Target, a bacterial mobilisation domain-containing protein: MKKIQDKPGGRPAKKRTEKQKKVVSTKLTELQYYAIRKRAGEAGVRISEYVRQAVISAEVIPRLNRQDADAIRKLVGEANNINQLAHRANAGGFALVAVELVKLKDRIVEIINHLSDDWKNKKRKRF

Starting design, a 92-residue minibinder: MVSEEVEELIRRANEGDPTAEVELFEILAPDVRELLELLKALLDAFPDIYREIKREFRTVLEALREFIRKAAGGDPELIDRVDRAFDDLFGQ

Here is the predicted structure of the unmutated complex.
Amino acid sequence: MKKIQDKPGGRPAKKRTEKQKKVVSTKLTELQYYAIRKRAGEAGVRISEYVRQAVISAEVIPRLNRQDADAIRKLVGEANNINQLAHRANAGGFALVAVELVKLKDRIVEIINHLSDDWKNKKRKRF
Amino acid sequence: MVSEEVEELIRRANEGDPTAEVELFEILAPDVRELLELLKALLDAFPDIYREIKREFRTVLEALREFIRKAAGGDPELIDRVDRAFDDLFGQ
Repeated sequence: MKKIQDKPGGRPAKKRTEKQKKVVSTKLTELQYYAIRKRAGEAGVRISEYVRQAVISAEVIPRLNRQDADAIRKLVGEANNINQLAHRANAGGFALVAVELVKLKDRIVEIINHLSDDWKNKKRKRF
Repeated sequence: MVSEEVEELIRRANEGDPTAEVELFEILAPDVRELLELLKALLDAFPDIYREIKREFRTVLEALREFIRKAAGGDPELIDRVDRAFDDLFGQ
């Protein structure tokens, strides 16, 4: 596994908690690999160091779990009343349906933002 | 911030202004599109749930479109505008 080593050097020994001994691996397409190799070269670092820095600093948009997905599905399913209002077709009917649609959208956004707040709270706790 | 502009359009729509109904639809449809695109990404693991949600939104927006088409009284400009906004949202 010497192919990863960049150059001989006298780096100070790291503390046990600072040693880089856990491995994470994944597969890339050829285009993805070339893009990362190019970026690492532009940054003047070995590709493994580029990947490590990028992963440590990256943020991944969280996916909804099943509980939150089911909550949104049930909330949208309650929109069936909105559809029944739309069938009443009168001048006030459009405005009522539009208002209820906006309310539904806002409630879904609130659920999504709650997840974002939990993620932010975990980050602050690390500090 | 959409709520103040939307509230004004709702007021005019309550007074029977079909142009306000089209304008409201033209504002709402892109907002729904953005929400559905976000939900598609967030529900990547649950594509059946995403499709169910999209179907419910489509049903409501179809009803709003048909309301406008009826209220427009055959005005081809208003009908064309609402149909374009709907097609932009649900795409083909």

The site is a largely helical, nonpolar stretch of the target, bordered by charged residues such as Arg63 and Lys105. The binder meets it mainly with helices 2 and 3. All structures and outcomes here are computed, not measured. Each step is compared with the reference, the best design so far.

Binder Leu42 (helix 2) touches target Leu64 and Ile112; binder Leu64 (helix 3) touches target Phe94 and Val97. With alanine in place of Leu42 and methionine in place of Leu64, would predicted binding be poorer?

Prediction: No, far better, and this becomes the reference. The binder shifts, Ala42's backbone hydrogen-bonds to target Trp119, and Met64 adds target Ala98. The new seating may explain the gain, though neither mutation is tested alone.

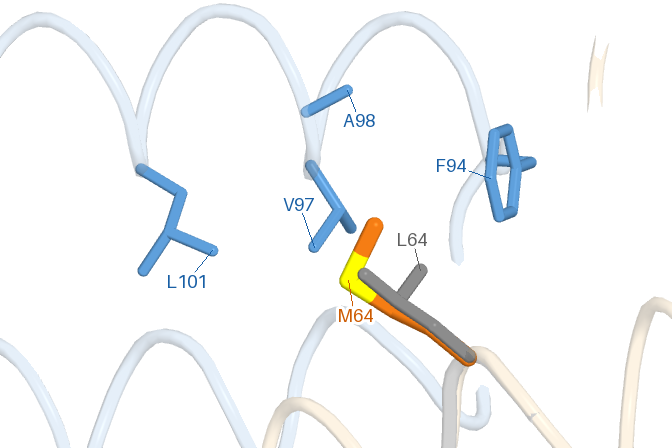
Methionine in place of binder Leu64 near target Phe94, Val97 and Ala98, with the old side chain overlaid in gray, the new in orange and the target in blue. In every panel, a dashed line is a polar contact in that particular model; the text follows the consensus of the predictions, so the two can differ.

Binder Glu21 (helix 2) and Met64 both touch target Phe94. With glutamine in place of Glu21 and phenylalanine in place of Met64, is modelled binding tighter or looser?

Prediction: Much looser. Gln21 keeps its contact and Phe64 adds target Leu101, but the hydrogen bond to Trp119 disappears. A rigid ring may fit less well than flexible methionine.

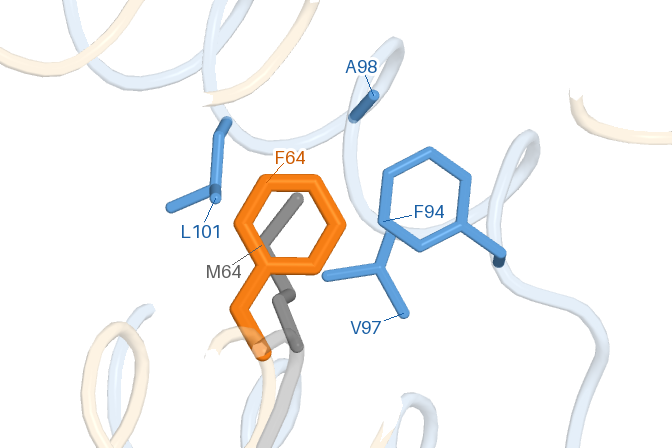
Phenylalanine in place of binder Met64, near target Phe94, Val97 and Leu101.

Binder Leu28 (helix 2) rests on target Ala98, while Leu61 (helix 3) grazes target Leu101. How do threonine in place of Leu28 and valine in place of Leu61 affect predicted binding strength?

Prediction: It drops sharply. Thr28 meets Leu101 instead, and Val61 makes no lasting contact. A short, polar threonine probably covers this greasy surface poorly.

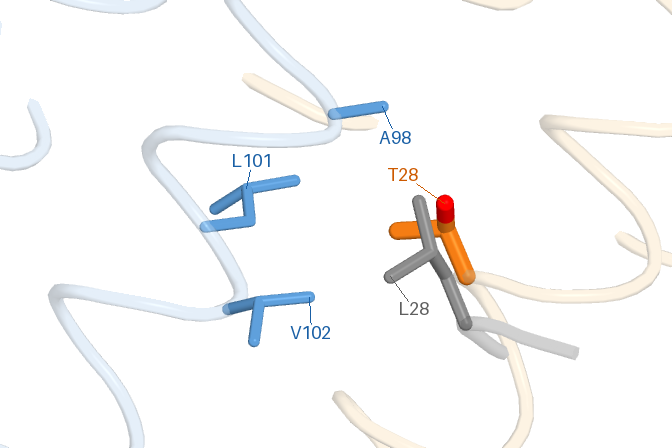
Threonine in place of binder Leu28, near target Ala98 and Leu101.

Binder Phe67 (helix 3) lies against target Phe94. Does computed binding rise with alanine in place of both Phe67 and the lightly engaged Leu61?

Prediction: No, it stays about flat. Ala61 loses contact and Ala67 only brushes Phe94. Neither large side chain seems essential, which points to Thr28 as the previous step's problem.

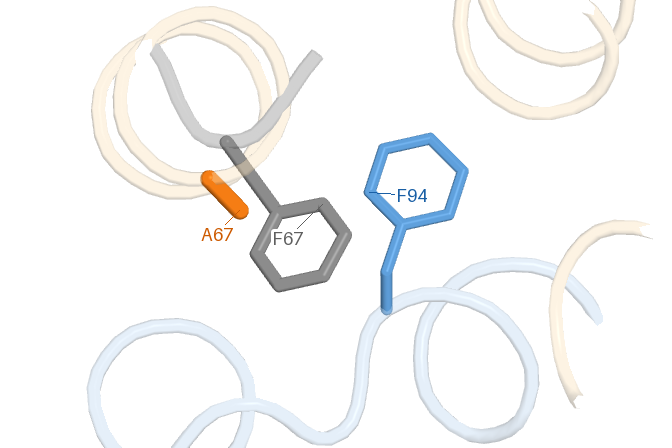
Alanine in place of binder Phe67, beside target Phe94.

In binder helix 3, Ile49 touches target Val76 and Thr59 touches target Ala86. Do lysine in place of Ile49 and tyrosine in place of Thr59 make a better or worse predicted binder?

Prediction: A far worse one, with no reliable placement on the target. Charge against valine or crowding by tyrosine could be responsible, but there are no dependable contacts to tell us.

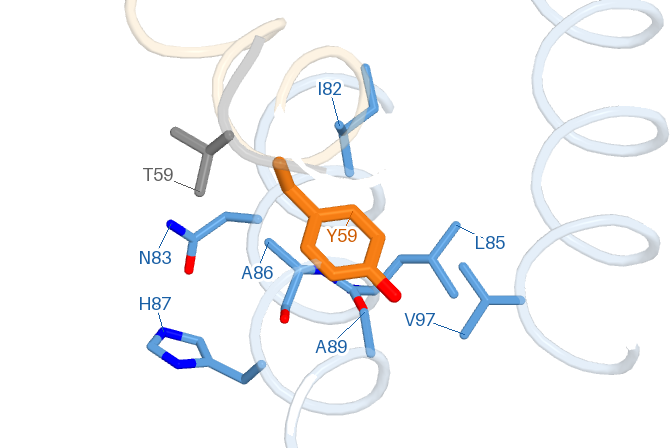
Tyrosine in place of binder Thr59, overlaid on the reference pose near target Asn83, Ala86 and His87.

Also in helix 3, Ile53 touches target Ala79, and Phe57 touches target Ile82, Leu101 and Ile108. What do valine in place of Ile53 and isoleucine in place of Phe57 do to modelled recognition?

Prediction: It suffers badly. The binder moves, Val53 skims target Leu75 and Val76, and Ile57 has no stable partner. The smaller side chains probably leave the interface underfilled.

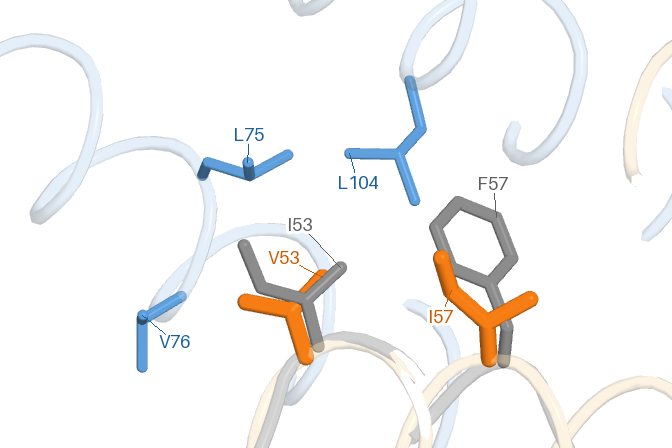
Valine and isoleucine in place of binder Ile53 and Phe57, old binder overlaid, near target Leu75, Val76 and Leu104.

Binder Ile10 (helix 1) touches target Val99; Phe46, in a loop, touches target Leu64, Ile72 and Trp119. Suppose we put phenylalanine in place of Ile10 and glutamine in place of Phe46. Would predicted binding be poorer?

Prediction: Yes, much poorer. Phe10 adds target Ala98, but Gln46 only grazes Ile72. Losing nonpolar cover for that patch is a likely cause.

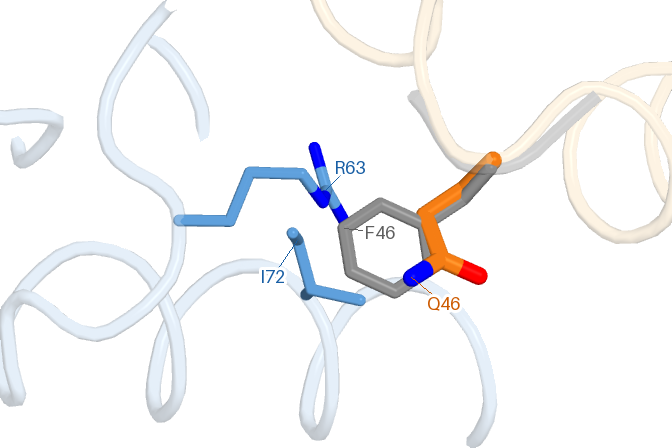
Glutamine in place of binder Phe46, old binder overlaid, near target Arg63 and Ile72.

Binder Asn14 (helix 1) brushes target Ala95, and loop residue Ala45 has no regular contact. With alanine in place of Asn14 and glutamate in place of Ala45, is modelled binding tighter or looser?

Prediction: Tighter, and both mutations join the reference. Ala14 still brushes Ala95, while Glu45 reaches target Arg124. An acid plausibly suits this positively charged edge, though Ala14 may contribute.

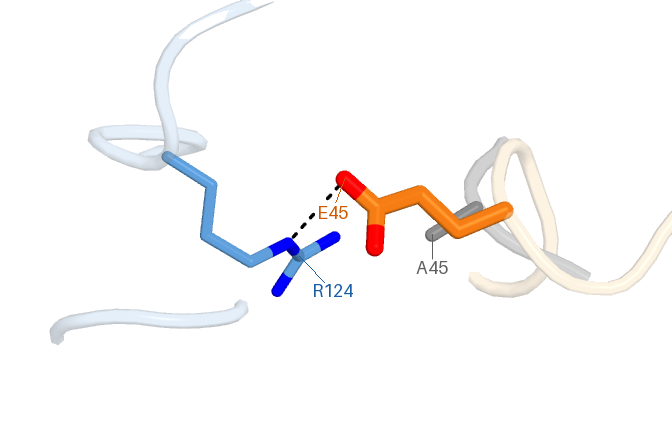
Glutamate in place of binder Ala45, beside target Arg124.

Binder Val60 (helix 3) touches target Leu85 and Ala86; Phe67 now touches target Ala89, Asn90, Gly93 and Phe94. How do leucine in place of Val60 and methionine in place of Phe67 affect predicted binding strength?

Prediction: It increases, and both are carried forward. Leu60 adds target Ile82, and Met67 trades Asn90 for Val97. Leucine's reach and methionine's flexibility may each improve the nonpolar fit.

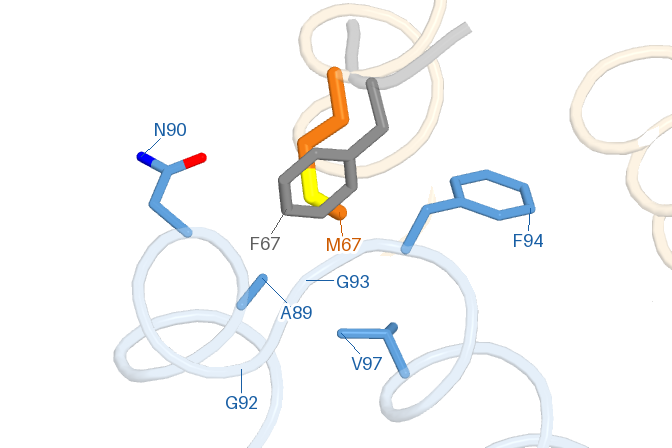
Methionine in place of binder Phe67, near target Ala89, Gly93, Phe94 and Val97.

Binder Val2, near the chain's start, touches target Val102, and Glu52 (helix 3) touches target Ala79. Does computed binding rise with glutamate in place of Val2 and alanine in place of Glu52?

Prediction: No, it hardly moves. Both contacts vanish, suggesting they are peripheral.

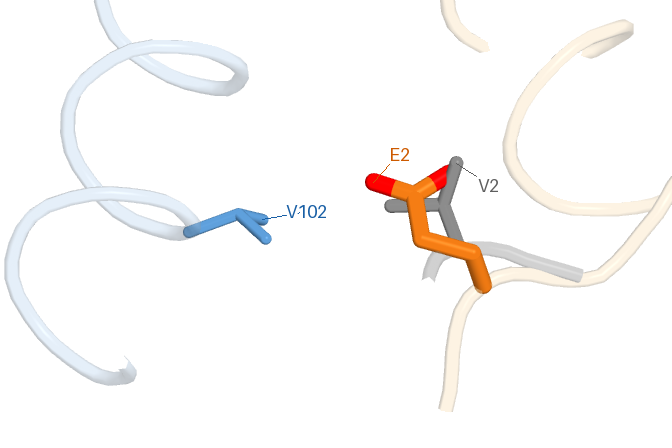
Glutamate in place of binder Val2, near target Val102.

Binder Ala42 bonds to target Trp119 through its backbone, and Phe57 sits among target Ile82, Leu101 and Ile108. Do valine in place of Ala42 and tyrosine in place of Phe57 make a better or worse predicted binder?

Prediction: Neither; it stays comparable. Val42 keeps the bond and also leans on Trp119. Tyr57 loses Leu101 but holds both isoleucines, so preserving the ring may be enough.

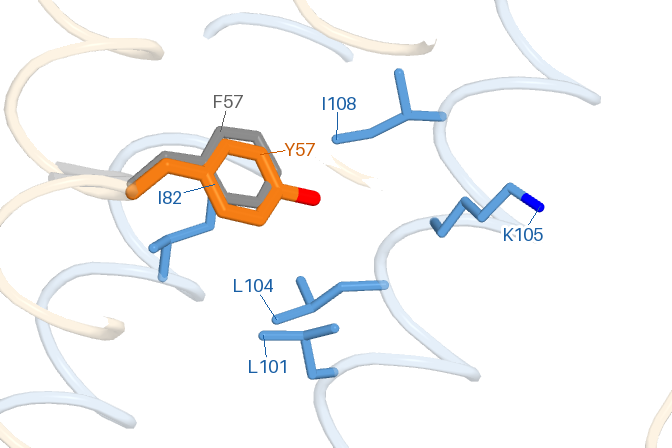
Tyrosine in place of binder Phe57, near target Ile82, Leu101 and Ile108.

Binder Glu45 now forms a salt bridge with target Arg63. Glu56 (helix 3) touches target Ile82 and hydrogen-bonds to Asn83. What do aspartate in place of Glu45 and isoleucine in place of Glu56 do to modelled recognition?

Prediction: It suffers. Asp45 pairs with target Lys122 and Arg126 instead. Ile56 adds target Ala79, but its side chain cannot hydrogen-bond. Either the lost bond or the relocated salt bridge could be the cost.

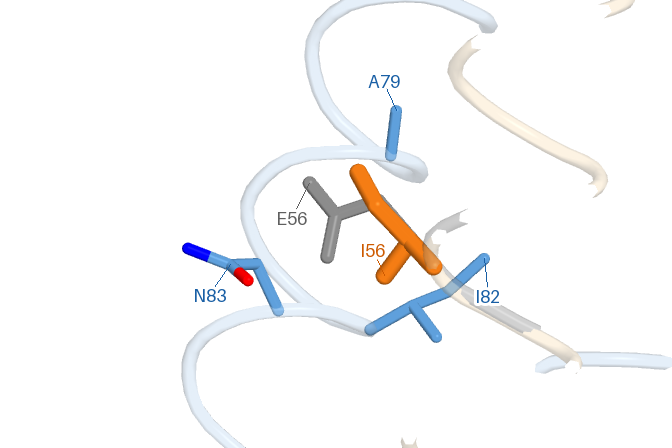
Isoleucine in place of binder Glu56, near target Ala79, Ile82 and Asn83.

Binder Phe57 and Leu60 share target Ile82, with Leu60 also covering Leu85 and Ala86. With asparagine in place of Phe57 and isoleucine in place of Leu60, would predicted binding be poorer?

Prediction: Yes, far poorer, and no trustworthy pose emerges. A small polar amide probably cannot replace the ring, and isoleucine's branching may also hurt.

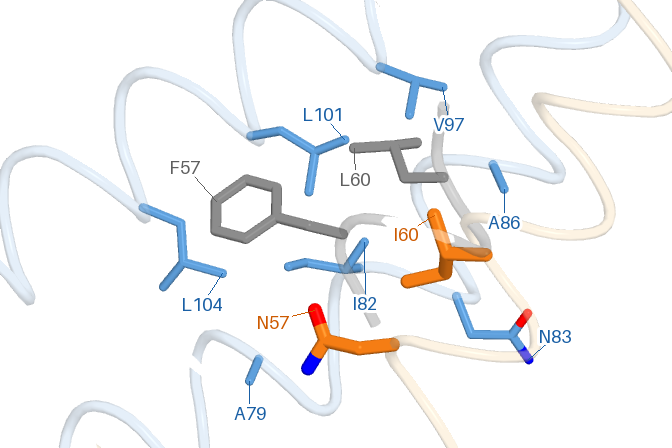
Asparagine and isoleucine in place of binder Phe57 and Leu60, near target Ile82, Ala86 and Leu101.

Binder Ala13 (helix 1) grazes target Phe94 and Ala95, while Phe46 touches target Leu64 and Trp119. With arginine in place of Ala13 and isoleucine in place of Phe46, is modelled binding tighter or looser?

Prediction: Neither; it roughly matches the reference. Arg13 finds no steady partner, and Ile46 touches target Ile72 and Trp119. Set beside the glutamine result, this suggests position 46 needs nonpolar bulk but no ring.

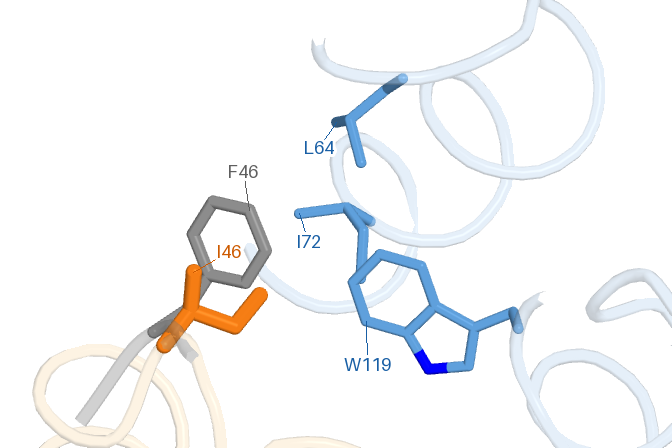
Isoleucine in place of binder Phe46, near target Leu64, Ile72 and Trp119.

Binder Phe25 (helix 2) just reaches target Phe94, and Phe57 retains its three nonpolar partners. How do alanine in place of Phe25 and isoleucine in place of Phe57 affect predicted binding strength?

Prediction: It falls steeply. Ala25 still grazes Phe94, but Ile57 disengages and the binder shifts. Both variants carrying Ile57 fare badly, implicating the lost ring.

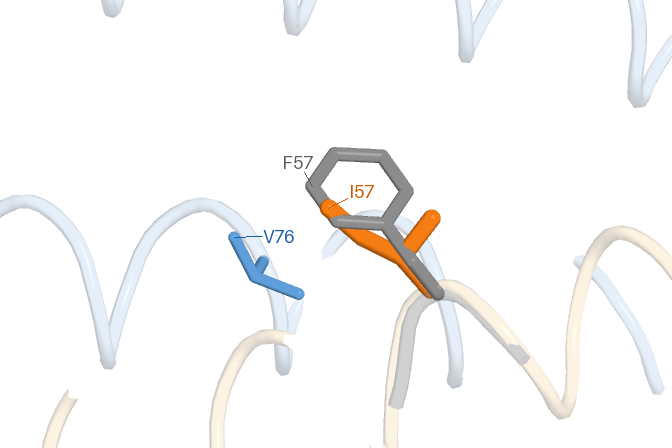
Isoleucine in place of binder Phe57, old binder overlaid, with target Val76.

Binder Ala42 holds its backbone bond to target Trp119, and Met67 touches target Ala89, Gly93, Phe94 and Val97. Does computed binding rise with tryptophan in place of Ala42 and leucine in place of Met67?

Prediction: No, it stays level. Trp42 lies against target Ile112, Leu115 and Trp119 without the bond, while Leu67 loses Val97. Packing may compensate for the bond, so position 42 need not be small.

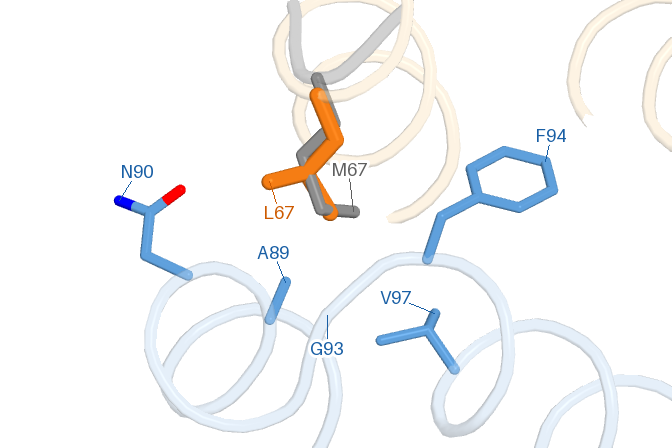
Leucine in place of binder Met67, near target Ala89, Gly93 and Phe94.

In binder helix 2, Phe25 brushes target Phe94 and Leu35 touches target Lys105 and Ile108. Do methionine in place of Phe25 and valine in place of Leu35 make a better or worse predicted binder?

Prediction: Neither, really. Met25 falls out of contact and Val35 keeps only Ile108, so the lost contacts appear minor.

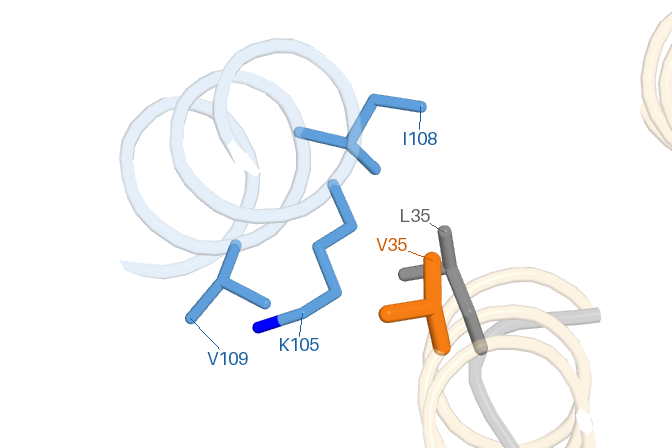
Valine in place of binder Leu35, near target Lys105 and Ile108.

Binder Leu39 (helix 2) touches target Leu75, Ile108 and Ile112, and Ile53 now touches Leu75 too. What do phenylalanine in place of Leu39 and alanine in place of Ile53 do to modelled recognition?

Prediction: It worsens. Phe39 loses Ile112, Ala53 merely grazes target Ala79, and binder Phe57 parts from target Leu101 and Ile108. Reshaping its neighbours may unsettle that ring.

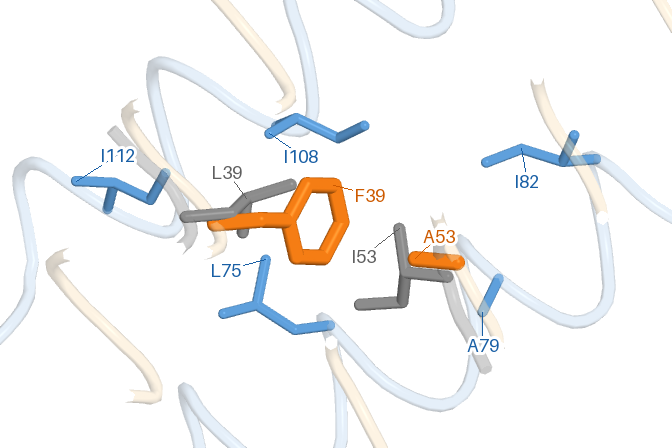
Phenylalanine and alanine in place of binder Leu39 and Ile53, near target Leu75, Ala79 and Ile108.

The best design carries Ala14, Ala42, Glu45, Leu60, Met64 and Met67. It is predicted to bind far better than the start, with a confidently modelled interface.

Final design: MVSEEVEELIRRAAEGDPTAEVELFEILAPDVRELLELLKAALDEFPDIYREIKREFRTLLEAMREMIRKAAGGDPELIDRVDRAFDDLFGQ

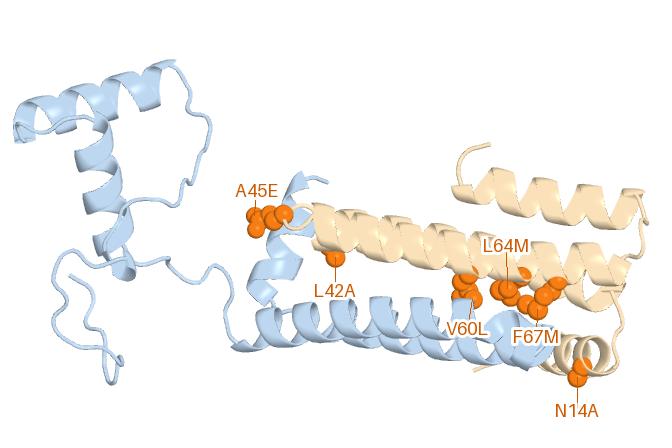
The final complex, target pale blue and binder pale orange, with side chains that differ from the start as orange spheres.

Although paired mutations leave individual credit uncertain, the predictions favor a continuous nonpolar face. At its centre is an aromatic ring at binder position 57, against target Ile82 and Ile108, supported by binder Leu39, Ile53 and Leu60. Binder Leu28 and Met64 cover target Ala98 and Leu101, and a nonpolar residue at binder 46 meets target Trp119. At the edges, they favor binder Glu45 near the target's arginines and Glu56 beside target Asn83. Binder positions 42 and 67 accept varied sizes.

The predictions argue against losing the ring at binder 57 and, less certainly, against shrinking 53, placing polar or charged residues at 28, 46 or 49, and adding rings at 39, 59 or 64.